# Designing a nanobody against a Mycobacteroides abscessus DUF732 protein

The target is a DUF732 domain-containing protein from Mycobacteroides abscessus, and the sequence may cover just one domain. Its binding site is mostly helical, with a loop joining the helices.

Target sequence: MIRSITAAVVLALAFSPKAFADALDDQFVEHLRSVGIKVADSHMLVGNTAKTVCQMSQMGYGRAILVGAVQQDYPEYSDQTAGRFVSVAINNYCPS

Starting nanobody (VHH): DVQLVESGGGSVQAGGSLRLSCAASGRIPSSTILAWFRQAPGKEREFVVAILRSNGIQSYADSVKGRFTISVDNAKDTVYLQMNSLKPEDTAVYYCAAVQPNSRKGYLSYYWGLGTQVTVSS

Backbone model:
Amino acid sequence: MIRSITAAVVLALAFSPKAFADALDDQFVEHLRSVGIKVADSHMLVGNTAKTVCQMSQMGYGRAILVGAVQQDYPEYSDQTAGRFVSVAINNYCPS
Amino acid sequence: DVQLVESGGGSVQAGGSLRLSCAASGRIPSSTILAWFRQAPGKEREFVVAILRSNGIQSYADSVKGRFTISVDNAKDTVYLQMNSLKPEDTAVYYCAAVQPNSRKGYLSYYWGLGTQVTVSS
């Protein structure tokens, strides 16, 4: 009786700065979905909103402003949903 | 490009009041965040207050809540800071700021005024 052994082919992919940035946005969207946030926009545009949130947070803007800024891009988000978005964005895009 | 010109700074005794104005010129989209920052001698610039122009949501630093009020006259493209119950620790250069999110590109555009001095004597 011959058992078929499937050789795992490991493809070494060349990473570009764009491919790395795309992976970060995909990871961010995965985190949003894990906390119950619907994501219907492109991963790049959702990530771009999150990057602006991080930049404002680093400048000391209060949470109410950050929530409002998210809702400018995604007006369907409730205050609670936009608040979760803010928290995930800071965690994923702010360096510290 | 946006140009910002502050006015209304000066010297006042502790417990006094001042009203700062910031006239904005140029293109001011409804998505603009208008803010006041301040910098005391030897300290880093710190956030004071902001207002989201599109819906009027405001956020204040804890140190100024209940004493300072931001407002906007959209017809004049002017932002105001009413400062009441002033304390010596409010002494700083106050900067008006306009922040425009470029959400499609993932960065902020910042425009700063030259600042106006506020001095509060005990």

Numbering runs sequentially along each chain, without an antibody scheme. All structures and binding effects here are inferred by computation, not observed experimentally.

Initially, the nanobody's framework, CDR1 and CDR2 surround target M59, Y61 and I65, while CDR3 reaches target L45, N48, T52 and D73. Each round is compared with the best design so far, and every substitution is in the binder.

## CDR1 and CDR3 along the helices

Round 1 combines I33P and G106P. Binder I33 rests on target Y61 and I65, and the G106 backbone hydrogen-bonds to target Q55. The pair is predicted to be severely damaging. No reliable binding pose emerges. Proline restricts the backbone and lacks an amide hydrogen, so either substitution could distort its loop.

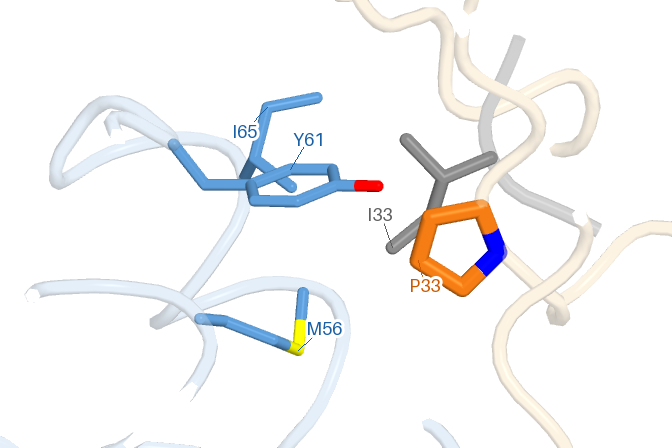
I33P near target M56, Y61 and I65, with the old side chain gray, the new one orange and target residues blue. Only one of the repeated predictions is pictured each time, with dashes for its possible hydrogen bonds; the text follows the consensus of the predictions, so the two can differ.

Round 2 tries S103L and K105L. Binder S103 hydrogen-bonds to target D73, while K105 only grazes target N48. The calculation favors the pair, and both are carried forward. L103 nestles against target T49, T52, A69 and V70 and forms a backbone-to-backbone hydrogen bond with T49, whereas L105 stays peripheral. Binder R104 gains a backbone bond to target D73, though G106 loses its bond to Q55. Covering nonpolar surface with L103 is the likeliest benefit, but neither substitution is tested alone.

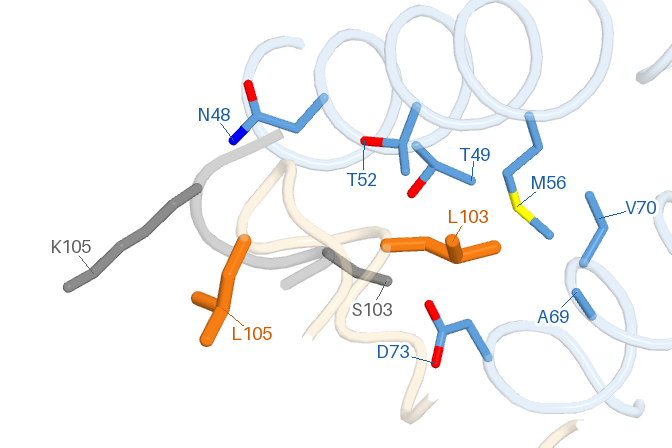
S103L and K105L beside target N48, T49, T52, A69, V70 and D73.

## CDR2 near I65 and CDR3 near D73

Round 3 pairs S59N with R104L. Binder S59 touches target G62 and I65 and hydrogen-bonds to the G62 backbone. Binder R104 forms a salt bridge with target D41, lies against L45, D73 and Y74, and makes backbone bonds to N48 and D73. This variant is strongly disfavored by the calculation. N59 keeps the serine's contacts, but L104 merely brushes target N48, and L103 loses target V70. The loosened CDR3 is a plausible cause, although S59N may contribute.

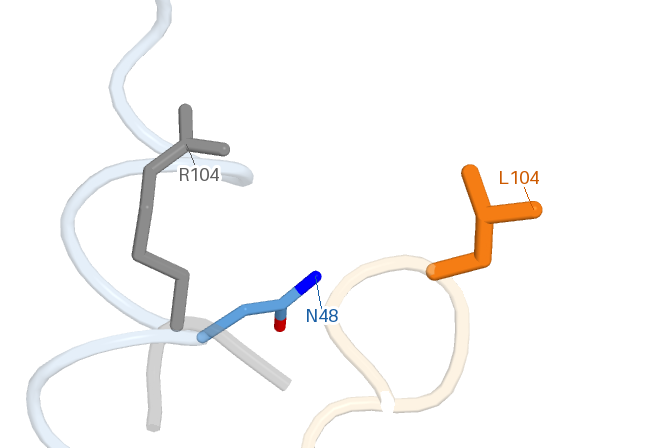
R104L near target N48, with the old binder laid onto the new pose.

In round 4, I51L and Y107A replace residues that only skim target I65 and T52, respectively. They are predicted to be tolerated, with no real gain, and are not kept. Both new side chains remain marginal, which probably explains the indifference.

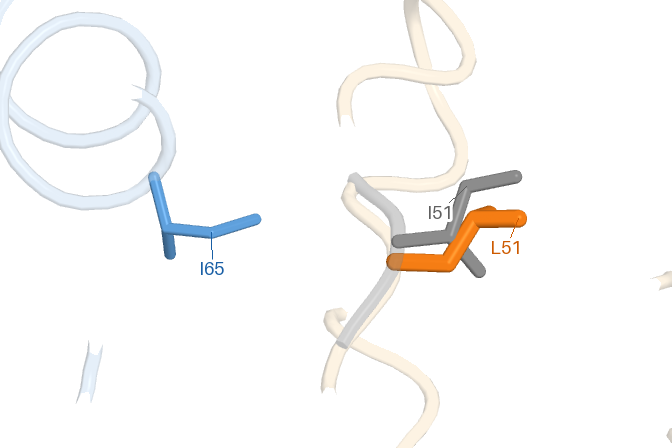
I51L beside target I65.

Round 5 introduces I51N and S59L. Binder I51 hardly meets target I65, while S59 contacts it and bonds to the G62 backbone. The predicted damage is large. The complex can no longer be modelled with confidence. Leucine cannot supply the serine's side-chain hydrogen bond, and a polar residue at 51 might disturb the nanobody's own core.

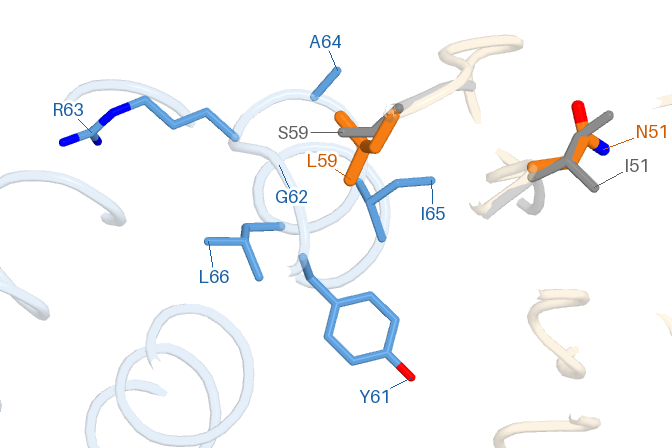
S59L and I51N near target Y61 through L66, with the variant laid onto the earlier design's pose.

Round 6 makes A50G and L103D. Binder A50 sits against target Y61 and I65, and L103 covers target T49, T52, A69 and V70. The calculation disfavors this pair heavily. G50 retains only a faint contact with I65. D103 hydrogen-bonds to target T52 and, through backbone, N48, but brings its negative charge close to target D73. Binder R104 also loses its salt bridge. Charge repulsion and lost nonpolar contact probably both matter.

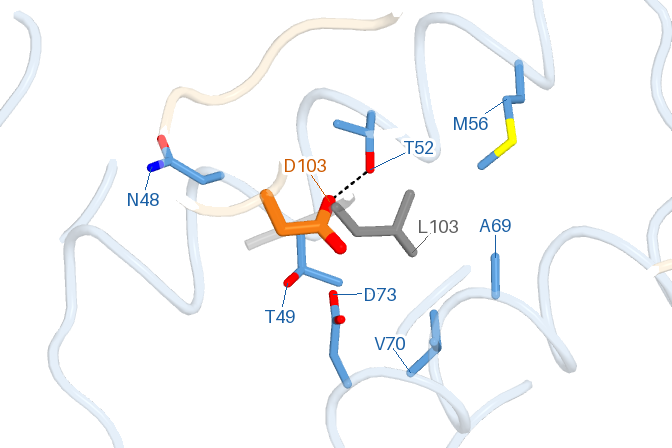
L103D among target N48, T49, T52, A69, V70 and D73.

Round 7 tests I57E with S59L. Binder I57 leans on target A64, and S59 bonds to the target G62 backbone. These substitutions are predicted to be very damaging. Again the model finds no dependable pose. S59L is shared with round 5, which casts suspicion on it, though glutamate may also be a poor neighbor for the nonpolar A64.

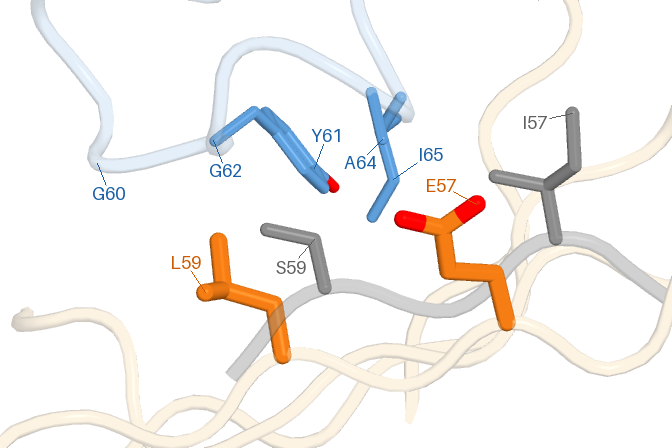
S59L and I57E near target G60, Y61, G62, A64 and I65.

## CDR3 from M59 to A69

Round 8 brings L108A and Y110H. Binder L108 touches target T52 and M56, while Y110 lies on target M59 and hydrogen-bonds to Y61. The combination is predicted to be advantageous and joins the best design so far. A108 keeps the M56 contact, and H110 preserves both of the tyrosine's interactions. The backbones of binder G106 and Y107 now bond to target T52, although S59 loses its bond to G62. Smaller side chains may let CDR3 settle closer to the helix.

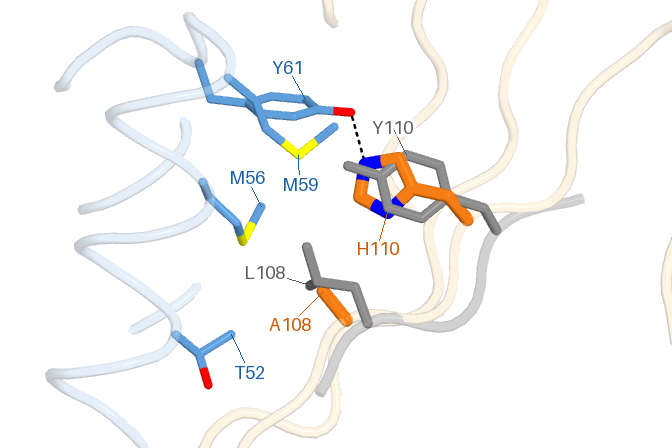
Y110H and L108A against target T52, M56, M59 and Y61.

Round 9 combines L52Q and L103F. Binder L52 contacts target G68, and L103 occupies the patch formed by target T49, T52, A69 and V70. The calculation disfavors the result. Binder Q52 keeps the G68 contact and adds a hydrogen bond to its backbone. F103 touches target T52, M56 and A69 but gives up T49 and V70, and binder G106 loses its bond to T52. A shifted CDR3 could be responsible, as could the more polar residue at 52.

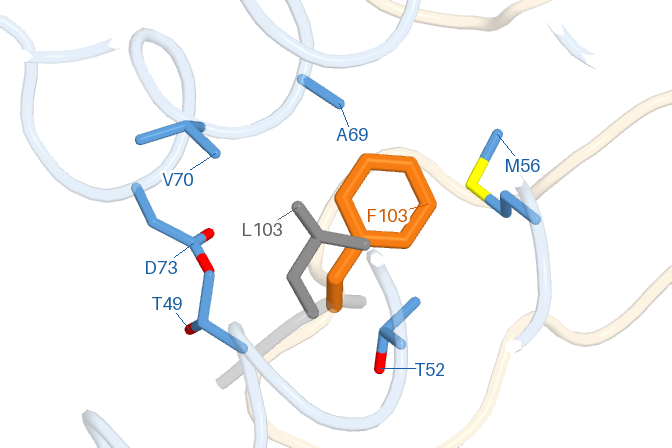
L103F near target T49, T52, M56, A69, V70 and D73.

Round 10 tries L34M and Y107I. Binder L34 has no consistent target contact, and Y107 bonds to target T52 through its backbone. The predicted effect is neutral, so neither is adopted. M34 stays out of the interface, and the T52 bonds from positions 106 and 107 disappear. Binder I33 and A35 gain contact with target Y61, perhaps compensating.

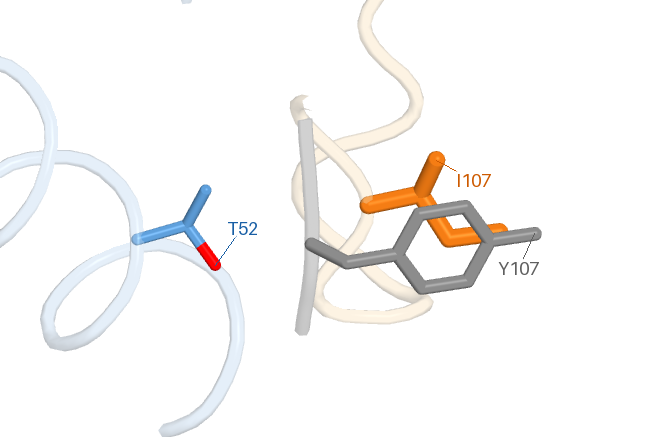
Y107I beside target T52.

In round 11, L103F comes with R104A. Binder L103 spans target T49, T52, A69 and V70, while R104 reaches target D41, L45, N48, D73 and Y74. The pair is predicted to be tolerated, leaving the best design so far unchanged. F103 contacts target T49, T52, A69 and D73, and A104 keeps only the backbone bond to N48. The salt bridge therefore seems dispensable here, so its loss alone may not explain round 3. Nor is phenylalanine always harmful, which puts more suspicion on L52Q in round 9.

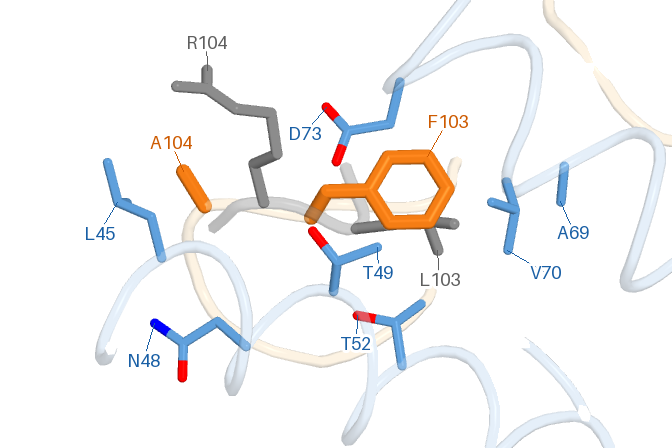
L103F and R104A near target L45, N48, T49, T52, A69, V70 and D73.

## Around Y61 and Q72

Round 12 makes S30K and S59R. Binder S30 grazes target Q72, and S59 now only brushes target G62 and I65. This pair is predicted to be damaging. K30 remains marginal, while R59 lies against target Y61, G62 and I65. The added contact does not explain the decline, though a bulky, charged residue may be awkward beside this loop.

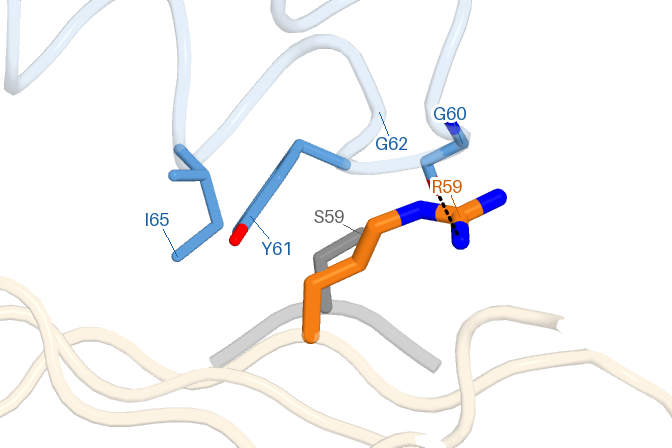
S59R near target G60, Y61, G62 and I65.

Round 13 pairs S30L with H110K. Binder S30 scarcely reaches target Q72, whereas H110 rests on target M59 and hydrogen-bonds to Y61. The variant is disfavored by the calculation. L30 makes no lasting contact, and K110 only skims target Q55 and M59. Binder Y107 and A108 also lose their hold on target T52 and M56, respectively. A flexible lysine probably supports this end of CDR3 less well than a ring does.

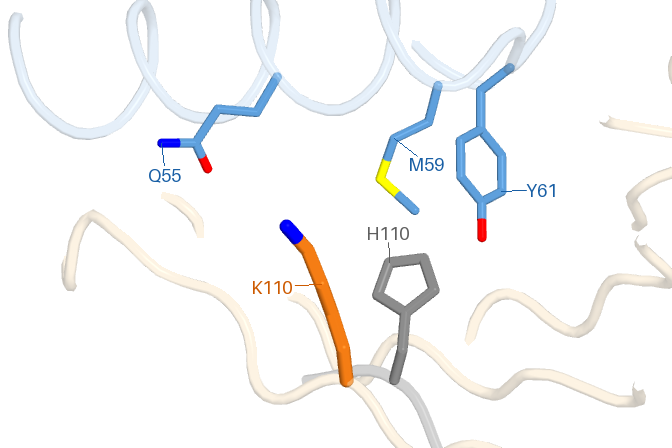
H110K near target Q55, M59 and Y61.

## The CDR3 tip and the CDR2 flank

Round 14 introduces L103Y and L105F. Binder L103 sits on target T49, T52, A69 and V70, and L105 is just within reach of target N48. Both together are predicted to be tolerated, without benefit, and are set aside. Y103 moves to target L45, D73 and Y74, with a backbone bond to N48, while R104 loses D41 and L45. F105 stays peripheral. The tyrosine appears to take over part of the arginine's surface in a roughly even exchange.

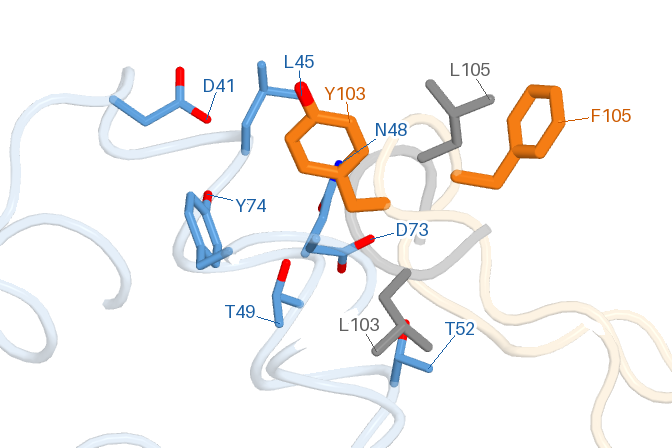
L103Y and L105F near target D41, L45, N48, T49, T52, D73 and Y74.

Round 15 tests I28L and I57A. Binder I28 has no stable target contact, and I57 touches target A64. The calculation favors this variant, so both are kept. L28 stays off the target, and A57 still meets A64. Binder I33 and A35 regain contact with target Y61, and S59 recovers its bond to the G62 backbone. Less bulk at 57 may allow a closer fit, though I28L could help by reshaping CDR1.

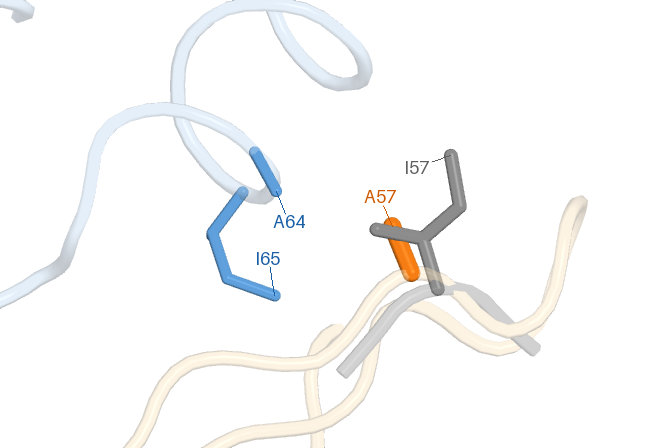
I57A beside target A64 and I65.

Round 16 combines Q58T and Y107L. Binder Q58 lightly brushes target A64 and I65, and the Y107 backbone bonds to target T52. The calculation finds little difference, and neither is retained. T58 remains marginal. The T52 bonds from positions 106 and 107 vanish while L103 gains a backbone bond to target D73, possibly offsetting them.

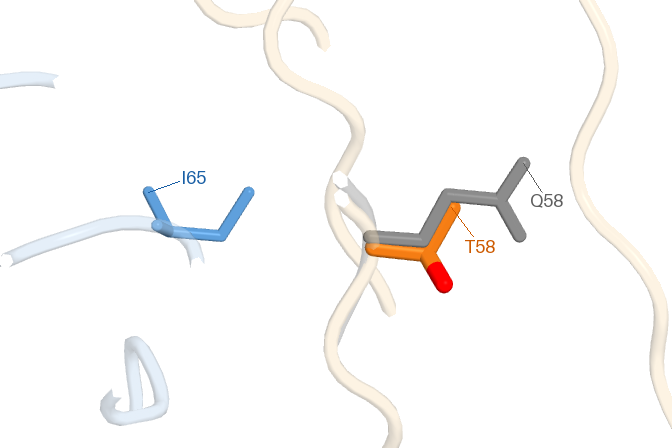
Q58T beside target I65.

## The resulting interface

The best design overall comes from round 15 and carries I28L, I57A, S103L, K105L, L108A and Y110H. It is strongly favored over the start by the calculation, with a confidently predicted interface.

Final sequence: DVQLVESGGGSVQAGGSLRLSCAASGRLPSSTILAWFRQAPGKEREFVVAILRSNGAQSYADSVKGRFTISVDNAKDTVYLQMNSLKPEDTAVYYCAAVQPNLRLGYASHYWGLGTQVTVSS

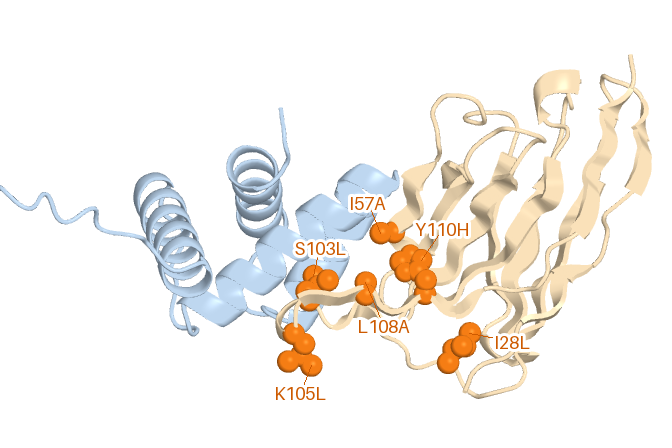
The final complex, with the target pale blue, the binder pale orange and side chains that differ from the start as orange spheres.

## What this target wants

The predictions favor a nonpolar cradle for target Y61, built from binder I33, A35, F37, F47 and A50, with L52 on target G68 and S31 and S54 hydrogen-bonding to Q72. Beside target G62 and A64, they favor small residues, S59 and A57. Every larger replacement at 59 appears in a disfavored pair.

In CDR3, they favor leucine at 103 for the target's T49, T52, A69 and V70 patch, with aromatics tolerated in some pairings. R104 contacts the target widely, yet alanine is tolerated alongside F103. Alanine at 108 suits target M56, and a hydrogen-bonding ring at 110, preferably histidine alongside A108, suits M59 and Y61. Position 107 accepts varied side chains.

Since substitutions come in pairs, individual blame is uncertain. Still, the predictions argue against proline at 33 or 106, acidic residues at 57 or 103, leucine at 104, lysine at 110, glycine at 50, amide side chains at 51 or 52, and extra bulk at 59.